The nanobody studied here covers a largely helical surface of a flowering plant's dynein light chain, where a hydrophobic patch lies between an extended loop and an arginine-rich helix. Every structure described is a prediction, and every binding outcome is inferred from those structures rather than measured.

Target sequence: MVVEARKSVSHVETNLASVVAFLQVKVMVADMPGFMQVHAFRCARRTYDSLEKFSSKHMAYNMKKEFDKVYGPAWHCIVGSNFGSFVTHATGCFLYFSMEKLYILLFKTKVQKATD

Starting nanobody: EVQLQASGGGFVQPGGSLRLSCAASGYTVSTYTMGWFRQAPGKEREFVSAIYGRRSGSTYYADSVKGRFTISRDNSKNTVYLQMNSLRAEDTATYYCAPIRITLSGPYPFTVDYWGQGTQVTVSS

Structure prediction before any mutation:
Amino acid sequence: MVVEARKSVSHVETNLASVVAFLQVKVMVADMPGFMQVHAFRCARRTYDSLEKFSSKHMAYNMKKEFDKVYGPAWHCIVGSNFGSFVTHATGCFLYFSMEKLYILLFKTKVQKATD
Amino acid sequence: EVQLQASGGGFVQPGGSLRLSCAASGYTVSTYTMGWFRQAPGKEREFVSAIYGRRSGSTYYADSVKGRFTISRDNSKNTVYLQMNSLRAEDTATYYCAPIRITLSGPYPFTVDYWGQGTQVTVSS
Repeated sequence: MVVEARKSVSHVETNLASVVAFLQVKVMVADMPGFMQVHAFRCARRTYDSLEKFSSKHMAYNMKKEFDKVYGPAWHCIVGSNFGSFVTHATGCFLYFSMEKLYILLFKTKVQKATD
Repeated sequence: EVQLQASGGGFVQPGGSLRLSCAASGYTVSTYTMGWFRQAPGKEREFVSAIYGRRSGSTYYADSVKGRFTISRDNSKNTVYLQMNSLRAEDTATYYCAPIRITLSGPYPFTVDYWGQGTQVTVSS
């Protein structure tokens, strides 16, 4: 039987702590506003769960594309189970977290076109 | 047409066990994140458990049921289950299954677009 669509009155809200617990993410390092962190976690979970075959490249692409679209370029995203990193990033635009044994690095740099 | 039918409810004494089933038609349960929810009289519907879709198979439980309830999926029967052990009076509710869609914005981290009929679980001595 199909019932009419409706919004759930959920006990899980979009505050940072609730989202981290529900989406089963662990934040390693953050220099990023809470609402942007929540956006990143939702994007990561939705991408991971929706892909028929997991691809870290597809996940990184989807996250970067979403963040470029919503917050402006230039975002960068790295997804892997084991990597070292050291990056320079715009203030308030850096997030390093894990989900499903993957580590996800997401950060923004200033776009500056070469003079040509 | 999408249909969701939760079943397997009943009357049980405290400490007892029940297994709920959620049969779906019109889509494949292994593709989506599937959730169990419950609503006690006079209360709002609350999240119980989820099994994450596709490749993950990870599970998540509300604190109130962790360790007592187990969500699982049988793809050959296109069915999701909720094994409920060590039942308590506070577990009395109508239980619903539903596909969960993770949202990118809005006040909640997910939404449920469609609800099926629920199944009643009553835990009382």

Numbering runs sequentially along each chain. Initially, the binder's F47, Y60, I102, P109 and F110 gather around target F22, while its CDR3 backbone hydrogen-bonds to target R42. Each design alters the running best and is compared with it.

## Design 1: R54T/L104Q

In CDR2, R54 hydrogen-bonds to the backbone of target S50 and touches L51 and E52. In CDR3, L104 rests against target R42, C43 and R46. The design ranks far worse than the start, with no reliable binding pose. Polar glutamine may pack poorly along the arginine stems, although the shorter threonine could also be responsible.

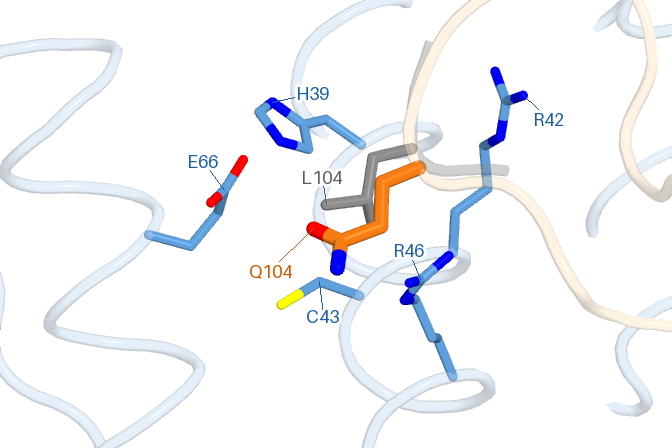
L104Q is shown with the old side chain in gray, the new in orange, and target residues including R42, C43 and R46 in blue. Dashes in these pictures mark polar contacts in a single prediction; the text goes by what most predictions agree on, which may be fewer bonds.

## Design 2: Y52L/I102F

Y52 in CDR2 hydrogen-bonds to the backbone of target F22 and touches R45 and D49. I102 in CDR3 contacts target F22, R45 and R46, its backbone bonding to R46. Predicted affinity is higher, and both changes are kept. L52 only grazes the target, whereas F102 spreads across target F22, L23, R45, R46 and D49. The ring plausibly fills this site better, but neither change is tested alone.

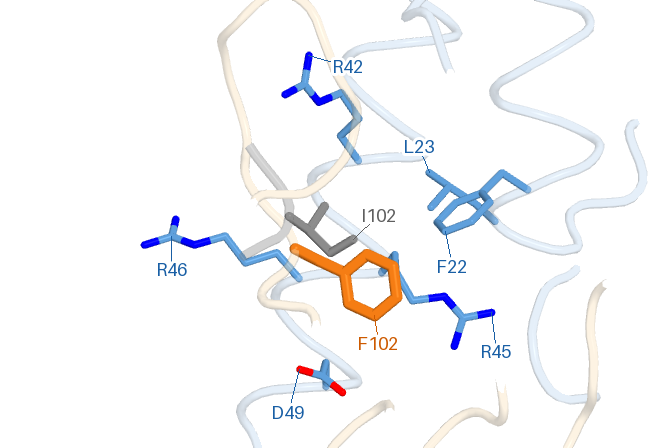
I102F appears beside target F22, L23, R45 and R46.

## Design 3: T103W/L104M

T103 in CDR3 bonds to target R42 through both backbone and side chain, and its neighbor L104 touches target R42, C43, R46 and E66. The pair ranks far worse and yields no convincing complex. Tryptophan removes a hydroxyl and adds bulk, which may disrupt the R42 site; methionine's share is unknown.

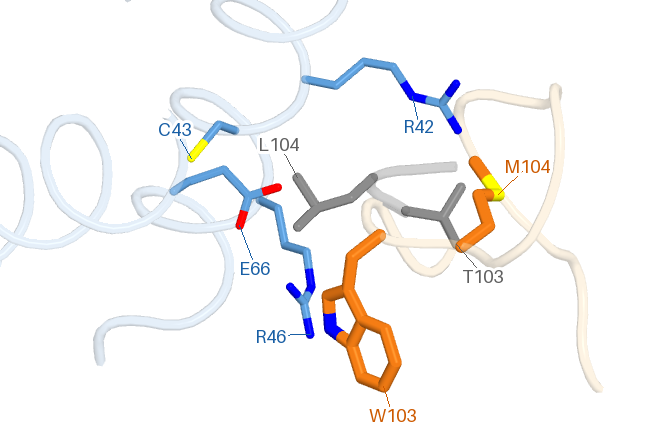
T103W/L104M is overlaid on the earlier pose near target R42, C43, R46 and E66.

## Design 4: R55S/F102K

R55 in CDR2 now has no stable partner, while F102 lies against target F22, L23, R45, R46 and D49. Predicted affinity is much lower, and the nanobody's placement becomes uncertain. A likely cause is that lysine brings positive charge into a partly hydrophobic site bordered by arginines.

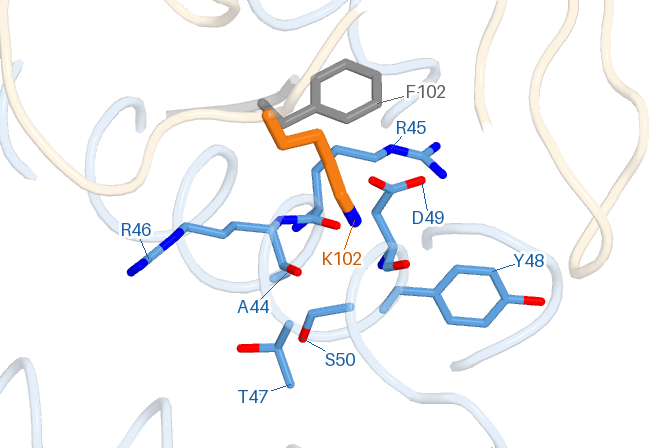
F102K is overlaid on the earlier pose beside target R45, R46 and D49.

## Design 5: G106D

The backbone of G106 in CDR3 hydrogen-bonds to target R42. With aspartate here, the design ranks far worse and lacks a dependable pose. An acid near arginine looks attractive, but the loop probably needs glycine's small size or unusual backbone angles.

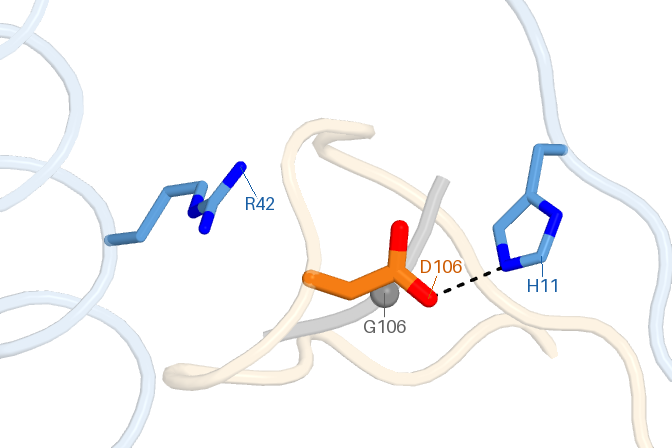
G106D is drawn with target H11 and R42.

## Design 6: R54W/T59S

In CDR2, R54 bonds to the backbone of target D49 and L51, and the backbone of T59 bonds to target Q24. This design ranks worse. The pose shifts: W54 meets target E52, S59 only brushes target Q24, and R55 gains contact with target Y48. The new packing apparently fails to repay the lost hydrogen bonds.

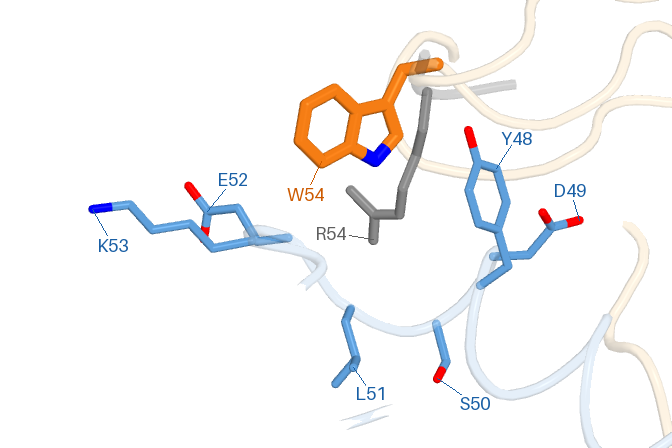
R54W appears near target D49, L51 and E52.

## Design 7: P109S

P109 in CDR3 sits against target V12 and F22. Serine leaves predicted affinity much lower, with no well-defined complex. A small polar side chain probably covers this hydrophobic patch poorly.

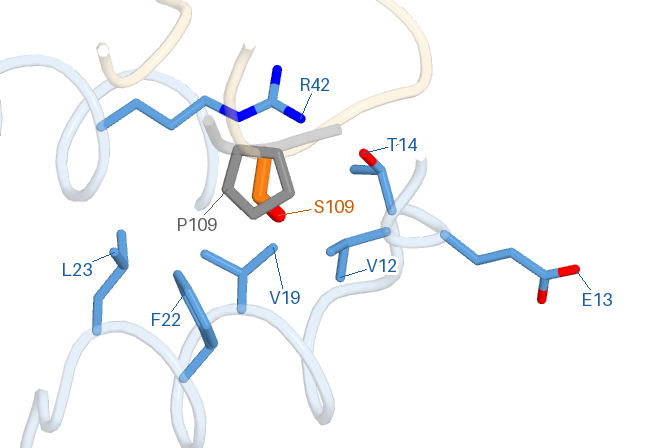
P109S is shown with target V12, V19 and F22.

## Design 8: R55Y/G106S

R55 makes no lasting contact, and G106 offers its backbone to target R42. The result ranks far worse, and no trustworthy pose emerges. Together with G106D, this suggests that even a small side chain is unwelcome at 106, though Y55 may contribute.

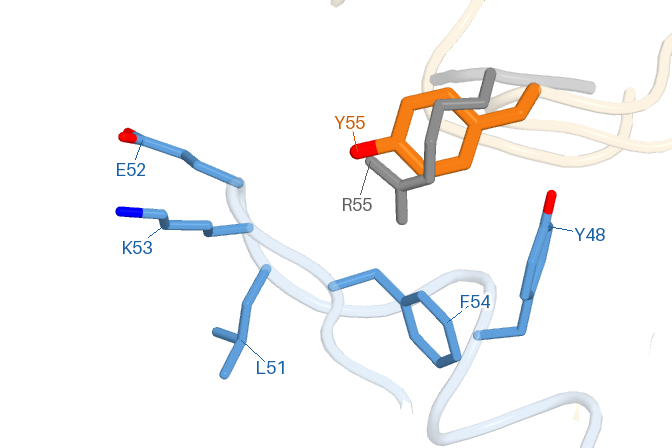
R55Y is drawn beside target Y48, L51 and E52.

## Design 9: L52K/R55S

L52 lightly touches target Q24, R45 and E100, while R55 remains unengaged. Predicted affinity is far lower, and the binding mode is unresolved. Lysine might pair with target E100, but repulsion from R45 or the cost of burying charge may dominate.

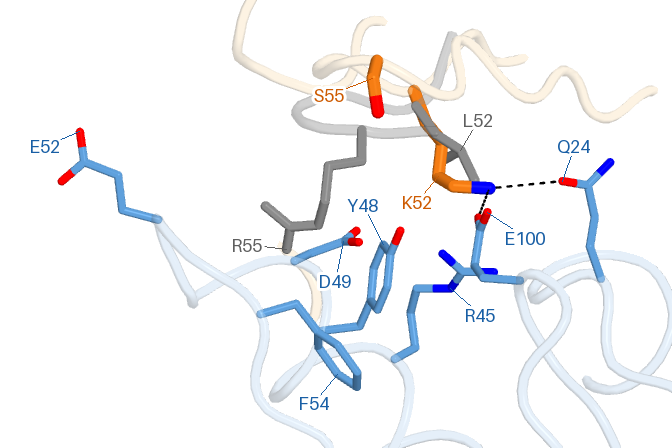
L52K/R55S appears with target Q24, R45, Y48 and E100.

## Design 10: S56H/Y108G

S56 in CDR2 hydrogen-bonds to target E100, and the backbone of Y108 in CDR3 bonds to target R42. The design ranks far worse and cannot be placed reliably. Histidine may break the E100 bond, glycine may loosen CDR3, or both.

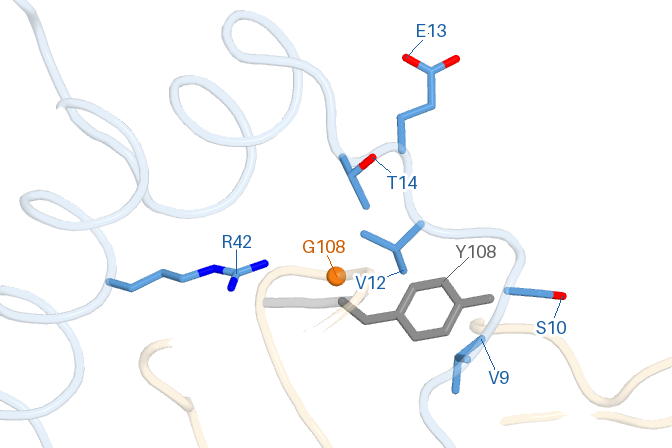
Y108G is shown near target V12, T14 and R42.

## Design 11: R55S/S105Y

R55 still lacks a steady partner, and S105 in CDR3 meets target R42 through its backbone. This combination ranks better and becomes the running best. Y105 keeps the backbone bond and adds a hydrogen bond to target E66, while S55 skims target Y48. Tyrosine's reach may explain the gain, though the changes are not separated. Since R55S is tolerated here, the lysines become the likelier culprits in designs 4 and 9.

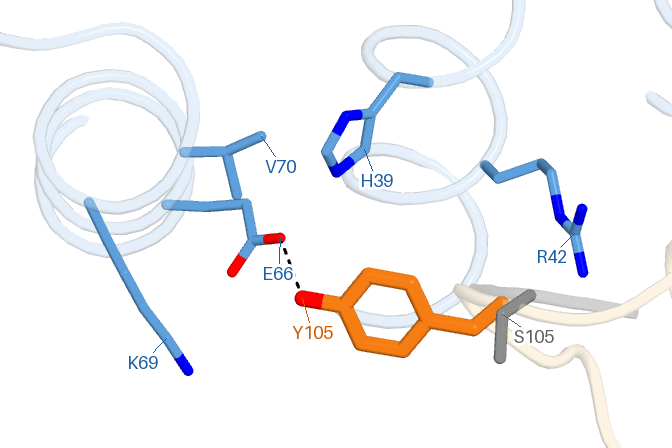
S105Y is drawn with target H39, R42 and E66.

## Design 12: Y108R

Y108 contributes a backbone hydrogen bond to target R42. Predicted affinity is essentially unchanged, so tyrosine stays. R108 preserves that bond, adds one to the backbone of target A5 and touches target R6. Proximity to another arginine may offset these additions.

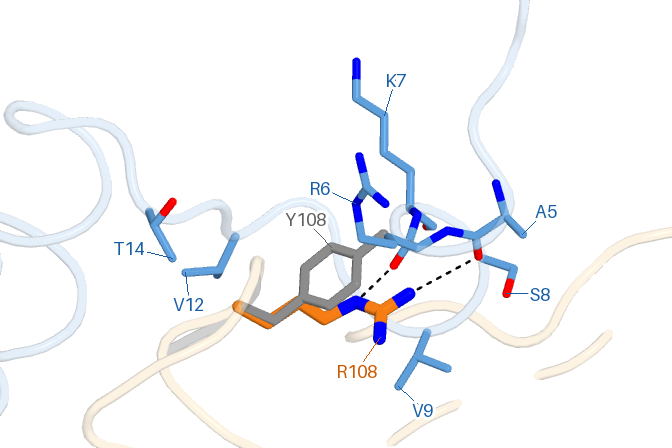
Y108R appears beside target A5 and R6.

## Design 13: Y105T/G106F

Both original residues bond to target R42 through their backbones, and Y105 also reaches target E66. The design ranks far worse, leaving no credible pose. Threonine is probably too short to reach E66, and phenylalanine may distort the turn at 106.

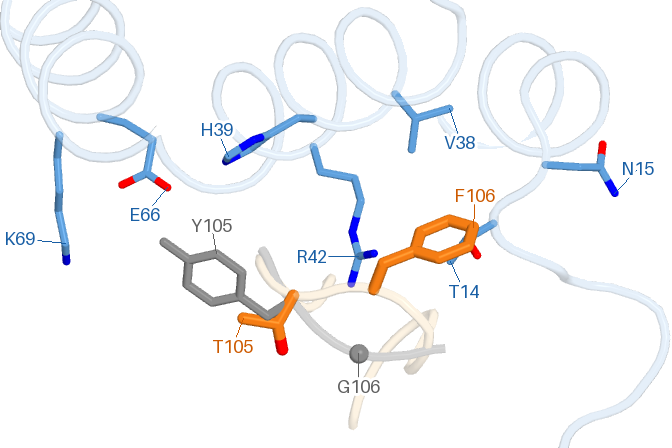
Y105T/G106F is overlaid on the earlier pose near target H39, R42 and E66.

## Design 14: R54K/Y108S

R54 bonds to the backbone of target Y48, D49 and L51, while Y108 holds its backbone bond to target R42. Predicted affinity is higher, and both changes carry forward. K54 lies against target Y48 and D49 and bonds to the backbone of D49 and L51; S108 retains the R42 bond. Such similar contacts do not explain the improvement.

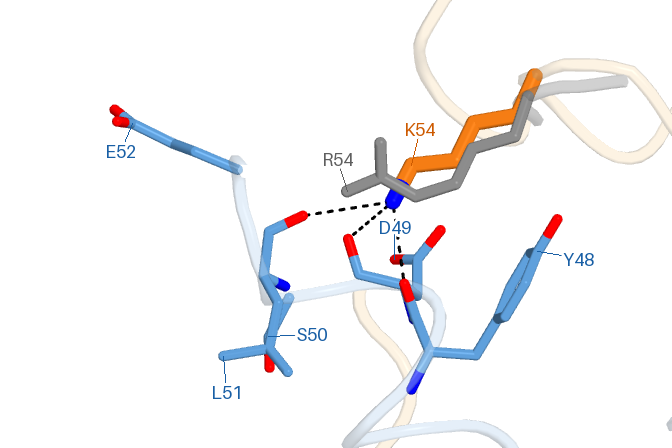
R54K is shown with target Y48, D49 and L51.

## Design 15: P109L

P109 contacts target V12 and F22. Leucine ranks better and is kept. L109 touches target V19, F22 and R42 and forms a backbone-to-backbone hydrogen bond with V12. Unlike proline, leucine has a backbone NH to donate; so does serine, which suggests that hydrophobic bulk matters too. Elsewhere, binder A50 gains contact with target F22, and L52 with F22 and L23, while binder F102, L104 and F110 lose target D49, E66 and V9, respectively.

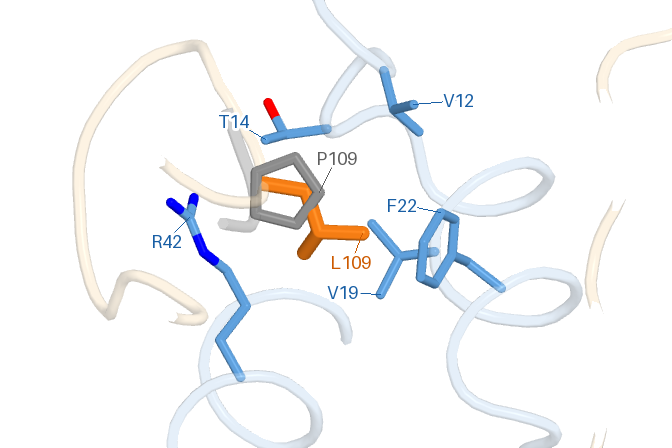
P109L is drawn beside target V12, V19, F22 and R42.

## The resulting interface

Design 15 is the overall best. It carries Y52L/R54K/R55S/I102F/S105Y/Y108S/P109L, ranks far better than the start and has a confidently predicted interface.

Final nanobody: EVQLQASGGGFVQPGGSLRLSCAASGYTVSTYTMGWFRQAPGKEREFVSAILGKSSGSTYYADSVKGRFTISRDNSKNTVYLQMNSLRAEDTATYYCAPIRFTLYGPSLFTVDYWGQGTQVTVSS

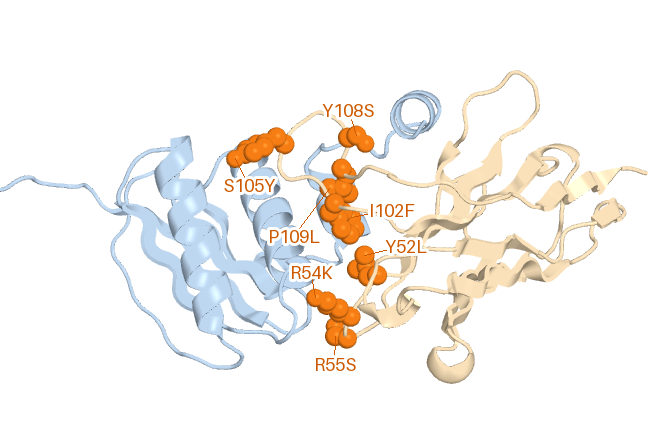
The final complex shows the target in pale blue and the binder in pale orange, with changed side chains as orange spheres.

The predictions favor hydrophobic cover for target F22 and its neighbors, supplied by binder L52, F102, L109 and F110 alongside framework F47 and Y60. They also favor a CDR3 that presents backbone to target R42 at positions 103, 105, 106 and 108, with threonine at 103, leucine at 104 and glycine at 106. Position 108 accepts tyrosine, arginine or serine.

At the rim, the favored side chains donate hydrogen bonds: K54 to the target's backbone, S56 to target E100 and Y105 to target E66. The predictions argue against replacing G106 or placing a small polar residue at 109. Less directly, because the changes come in pairs, they disfavor lysine at 52 or 102, tryptophan at 54 or 103, and glycine at 108.